Mutating a nanobody against a GNAT family acetyltransferase

The target was an acetyltransferase (GNAT) family protein from Burkholderiales: MSTPATTSRHQVCSPDAHVELSLNSEGGLAGYTVFNRLVELERRADRYLRAPHSKYDPAYQRRGLATAVYRWGLDAGLCLMTGARQSPGAHALWHALARRYELGYVDLRSKTLRYLGPQVRPQVLDDLHTRMILLGQGWTMDGFCAAAGMR

The starting nanobody, numbered sequentially along its chain, was: QVQLVESGGGSVQPGESLRLSCQASGRIISIIIMAWYRQAPGKQRELVARIYNDGRKEYGDSAWGRFTISRDNTRNTVYLQMTSLNVEDTAVYYCNGIFLLPRGRLTLEEYWGRGTQVTVSS

All structures and changes in binding were computed from modelled interfaces, and none was measured.

The first variant changed aspartate 54 to glycine in CDR2. Asp54 had formed salt bridges with the target's Arg71 and Arg100 and a backbone hydrogen bond to the latter. The prediction was an improvement. Gly54 only grazed those arginines, while the binder's Ile32 gained contact with the target's Trp72. Exposed salt bridges often contribute little, and glycine may have let the loop settle more comfortably. This variant became the reference, the best design so far and the basis for further mutations.

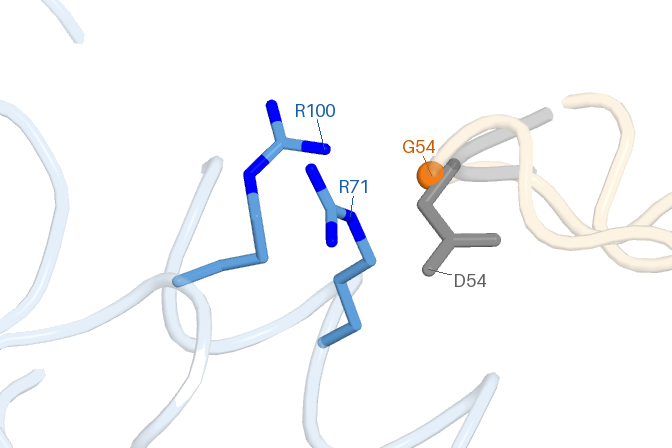
Aspartate 54 to glycine beside Arg71 and Arg100, with the old side chain gray, the new one orange and target residues blue. Here and below, any dashes link polar atoms that lie close in one sampled model; the text follows the consensus of the predictions, so the two can differ.

The next variant changed glycine 54 back to aspartate and leucine 108 to phenylalanine. Gly54 had made only light contact, while Leu108 in CDR3 had rested against the target's Leu21 and Leu23 and formed backbone hydrogen bonds with Ser22 and Asn24. The variant was predicted to lose much affinity and was dropped. The pose shifted, Asp54 found no lasting partner, and Phe108 paired with the target's Glu20 and Ser22 instead. The larger ring may have pushed CDR3 out of register with the target strand.

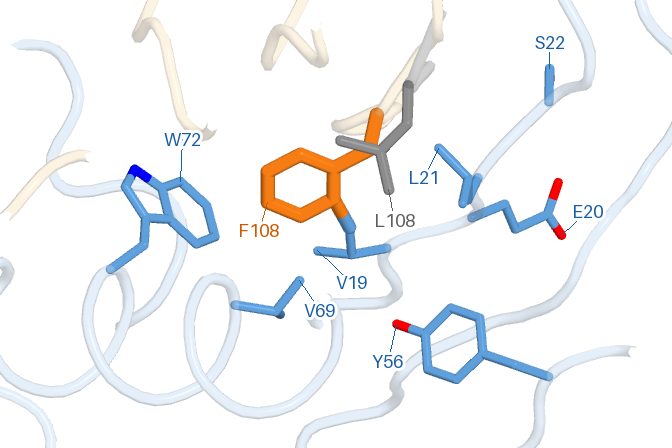
Leucine 108 to phenylalanine with the target's Val19, Glu20, Leu21, Ser22, Tyr56, Val69 and Trp72.

In CDR1, serine 30 was changed to alanine. Ser30 had just brushed the target's Trp72. The computed consequence was weaker binding, and serine stayed. Ala30 brushed the same ring, so the contacts did not explain the loss.

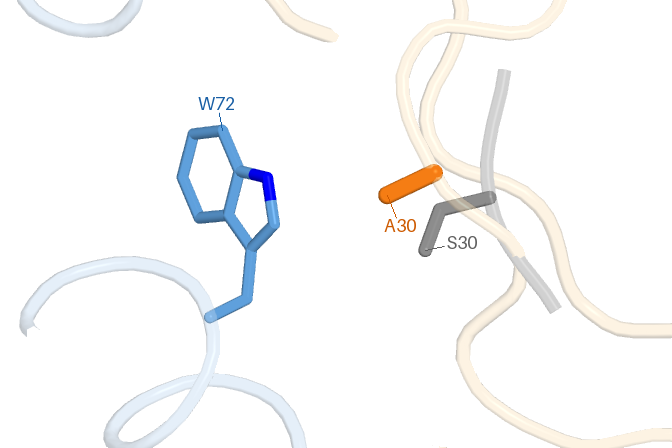
Serine 30 to alanine near the target's Trp72.

Serine 30 to glutamate then placed a longer, charged side chain at that same light contact. This mutation tended to worsen modelled binding and was set aside. Glu30 lay more fully against the target's Trp72, but a carboxylate is a poor partner for an aromatic face, and serine may have better suited the loop's shape.

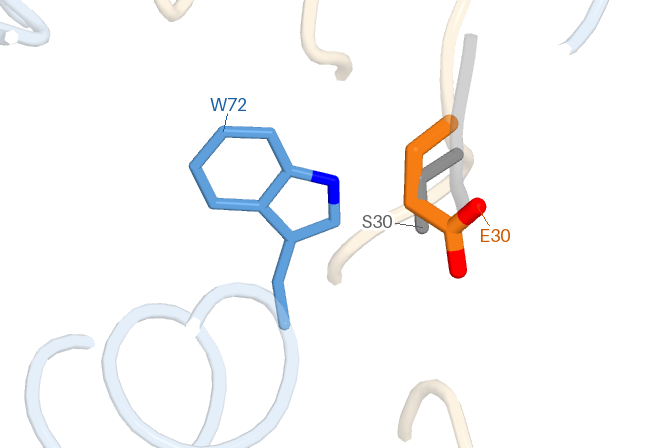
Serine 30 to glutamate near the target's Trp72.

Glutamate 109 to methionine was paired with glutamate 110 to tryptophan in CDR3. Glu109 had skimmed the target's Leu23 and Asn24, while Glu110 had hydrogen bonded to Tyr60 and formed a salt bridge with Arg63. The predicted effect was strongly unfavorable, and the reference stood. The variant could not be placed reliably on the target. Losing the polar contacts of Glu110 was a plausible cause, although neither mutation was tested alone.

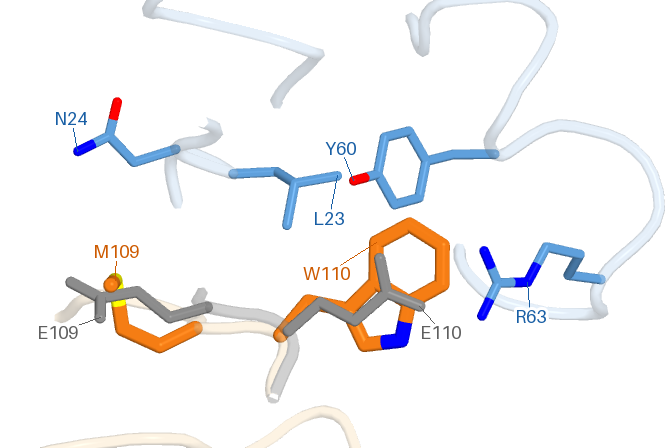
Glutamate 109 to methionine and glutamate 110 to tryptophan, laid onto the reference pose by the target's Leu23, Asn24, Tyr60 and Arg63.

Another CDR3 variant combined proline 102 to arginine with glutamate 109 to glutamine. Pro102 had no consistent target contact, and Glu109 lay at the fringe of the target strand. Evaluated against the target, it showed a predicted gain in affinity. Arg102 also made no lasting contact, but Gln109 settled against the target's Asn24. The binder's Glu110 and Trp112 gained contacts with the target's Ser25 and Glu26, while its Leu106 left Trp72. Removing a negative charge near Glu26 may have helped, though the credit could not be divided. Both mutations entered the reference.

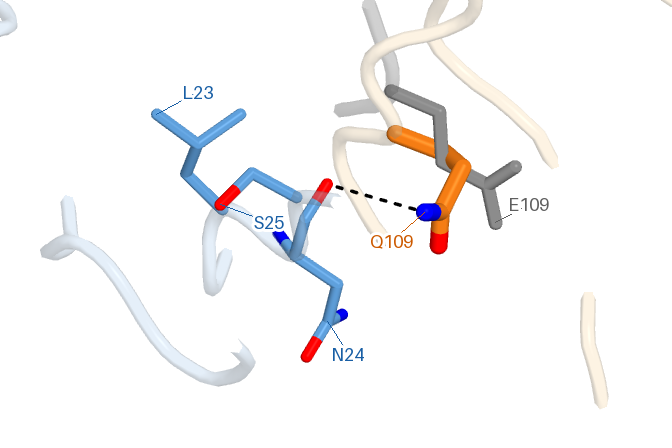
Glutamate 109 to glutamine with the target's Leu23, Asn24 and Ser25.

Leucine 100 to tyrosine altered a CDR3 residue that had nestled against the target's Leu21 and Trp72. The model indicated a severe impairment, so leucine was retained. No dependable pose emerged. This hydrophobic patch between strand and helix probably suited a compact aliphatic side chain better than a large ring with a hydroxyl.

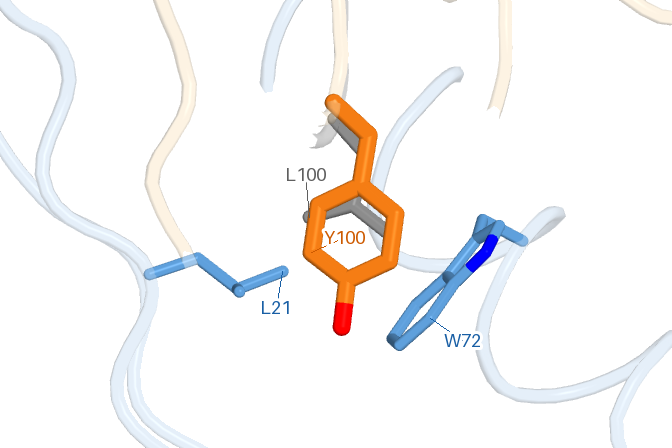
Leucine 100 to tyrosine with the target's Leu21 and Trp72.

Leucine 100 to histidine came together with threonine 107 to glutamine. Leu100 had covered that same patch, and Thr107 had hydrogen bonded to the target's Asn24 and the backbone of Ser22. This variant was expected to bind far more weakly and was discarded. Its placement was uncertain. Histidine may have been too polar for the patch, or glutamine too long to keep threonine's hydrogen bonds.

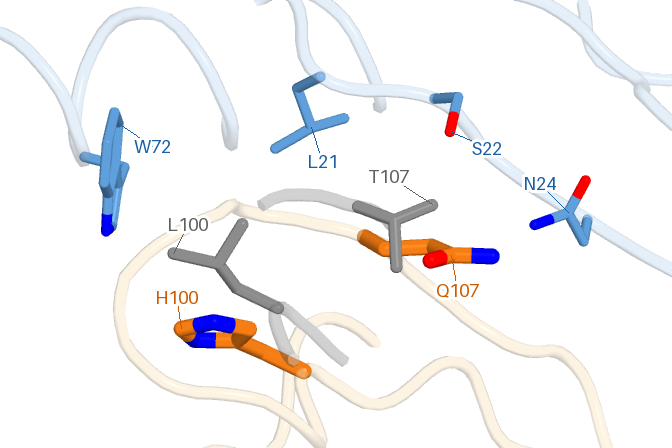
Leucine 100 to histidine and threonine 107 to glutamine with the target's Leu21, Ser22, Asn24 and Trp72.

Isoleucine 98 to alanine shortened a CDR3 side chain that had pressed against the target's Leu23 and Leu65. The modelled result was greatly weakened binding, and isoleucine remained. Ala98 scarcely reached Leu65 and lost Leu23, probably leaving a gap in the hydrophobic center of the interface.

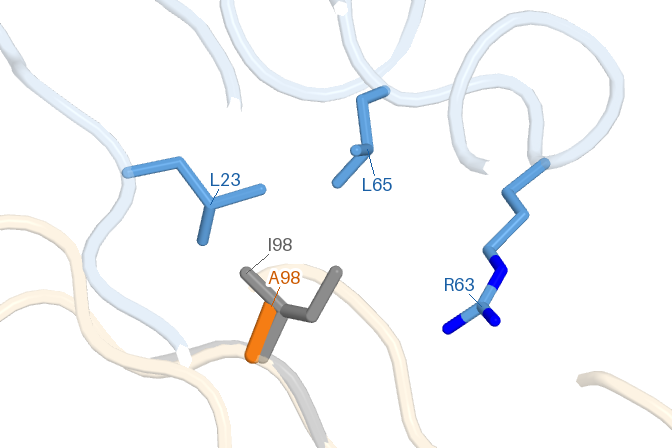
Isoleucine 98 to alanine with the target's Leu23, Arg63 and Leu65.

Serine 30 to arginine revisited the CDR1 position at the edge of the target's Trp72. It worsened predicted binding sharply and was not kept. Arg30 lay against Trp72 and formed a salt bridge with the target's Asp75, and the binder's Leu106 regained Trp72 as Ile32 lost it. These added contacts evidently did not pay off. With alanine and glutamate also faring worse, serine may have mattered to the conformation of CDR1.

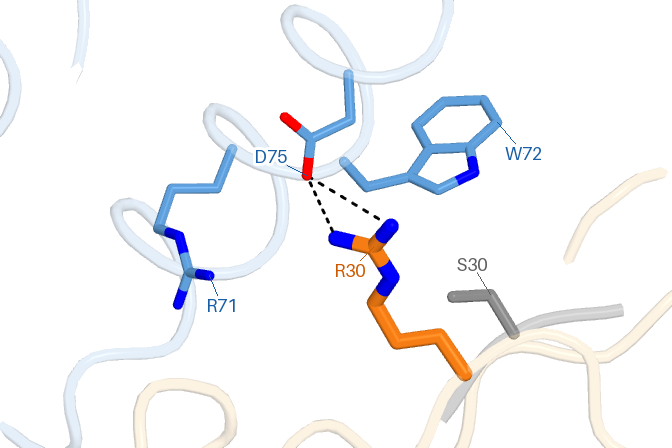
Serine 30 to arginine with the target's Arg71, Trp72 and Asp75.

Arginine 105 to asparagine was combined with leucine 108 to phenylalanine. Arg105 had only grazed the target's Glu20, while Leu108 had sat against Leu21 and Leu23. The computed effect was highly unfavorable, and the reference was unchanged. The model settled on no convincing pose. Both variants carrying Phe108 had fared badly, suggesting that the ring was too bulky, although it was never tested apart from other changes to the reference.

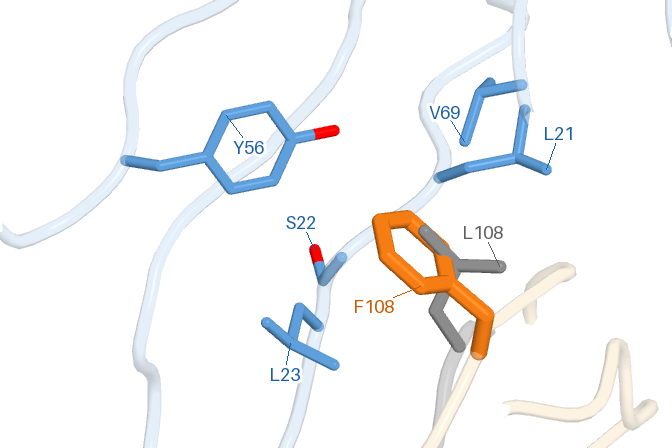
Leucine 108 to phenylalanine with the target's Leu21, Ser22, Leu23, Tyr56 and Val69.

In CDR2, arginine 50 was changed to glycine. Arg50 had leaned on the target's Arg63, bringing like charges together. The variant showed essentially no change in predicted affinity, so arginine stayed. Gly50 made no stable target contact, and the binder's Leu106 picked up the target's Val12. Relief from repulsion may have offset the lost packing.

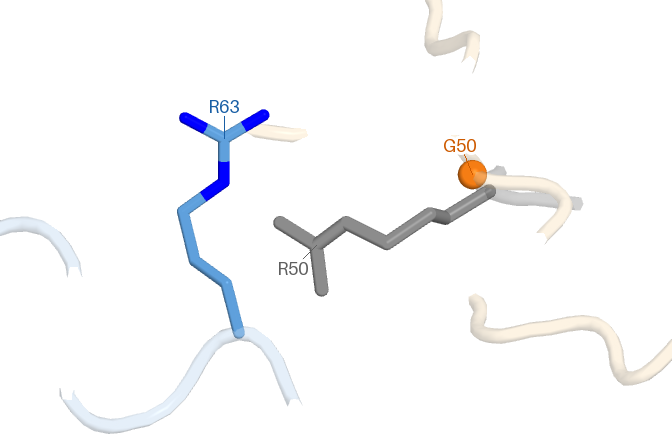
Arginine 50 to glycine beside the target's Arg63.

Nearby, tyrosine 52 was changed to threonine. Tyr52 had lain over the target's Arg63 and Gly64 and hydrogen bonded to the Arg63 backbone. The model pointed to an improvement. Thr52 made only glancing contact with the target's Arg63, Gly64 and Ala68, while the binder's Leu106 replaced Ile32 against Trp72. The smaller side chain may have let the binder sit more favorably against the helix. This variant became the reference.

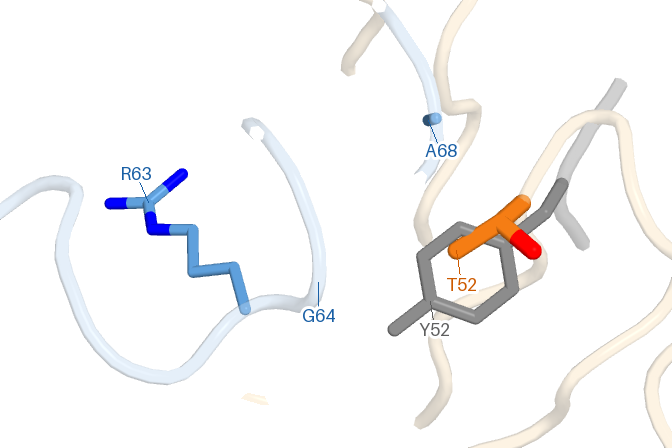
Tyrosine 52 to threonine with the target's Arg63, Gly64 and Ala68.

Leucine 100 to arginine put a charge where the binder's leucine had met the target's Leu21 and Trp72. The variant was predicted to lose a great deal of affinity and was rejected. It had no well-defined pose. Like tyrosine and histidine, arginine probably brought the wrong shape and too much polarity to this patch.

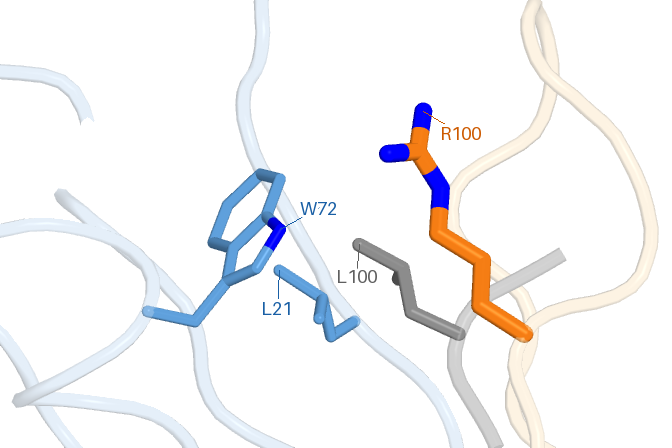
The binder's leucine 100 to arginine with the target's Leu21 and Trp72.

Threonine 52 to tyrosine was paired with leucine 106 to aspartate. Thr52 had lightly touched the target around Gly64, and Leu106 in CDR3 had rested against Leu21 and Trp72. The predicted consequence was much weaker binding, and the variant was dropped. The binder adopted a different pose, with Tyr52 at the target's His10 and Val12 and Asp106 forming a salt bridge with Lys55. Since Tyr52 had been compatible with the earlier pose, a charge on the hydrophobic patch was the likelier cause.

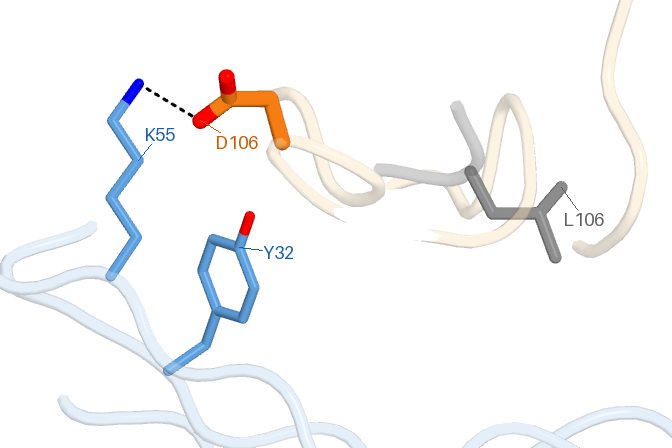
Leucine 106 to aspartate, with the old binder laid onto the new pose, near the target's Tyr32 and Lys55.

The best design carried tyrosine 52 to threonine, aspartate 54 to glycine, proline 102 to arginine and glutamate 109 to glutamine. It was predicted to bind far better than the starting nanobody, with a confidently modelled interface.

Its sequence was: QVQLVESGGGSVQPGESLRLSCQASGRIISIIIMAWYRQAPGKQRELVARITNGGRKEYGDSAWGRFTISRDNTRNTVYLQMTSLNVEDTAVYYCNGIFLLRRGRLTLQEYWGRGTQVTVSS

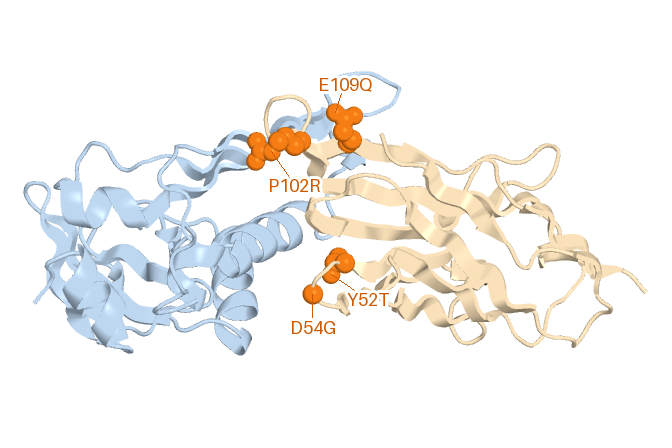
The final complex, with the target pale blue, the binder pale orange and side chains that differ from the start as orange spheres.

The predictions favored a binder whose CDR3 paired with the target strand at Ser22 and Asn24 and covered the hydrophobic surface of Leu21, Leu23, Leu65 and Trp72. That meant aliphatic side chains at the binder's Ile98, Leu100, Leu106 and Leu108, with the clearest evidence at 98 and 100. The favored polar contacts ran from the binder's Thr107 to the target's Ser22 backbone and from Glu110 to Tyr60, with neutral Gln109 between them. At the rim, the model preferred small residues in the binder: serine at 30, threonine at 52 and glycine at 54. It disfavored rings or charges in place of the central leucines and a shortened side chain at 98, and extra salt bridges at the rim did not bring better predicted binding.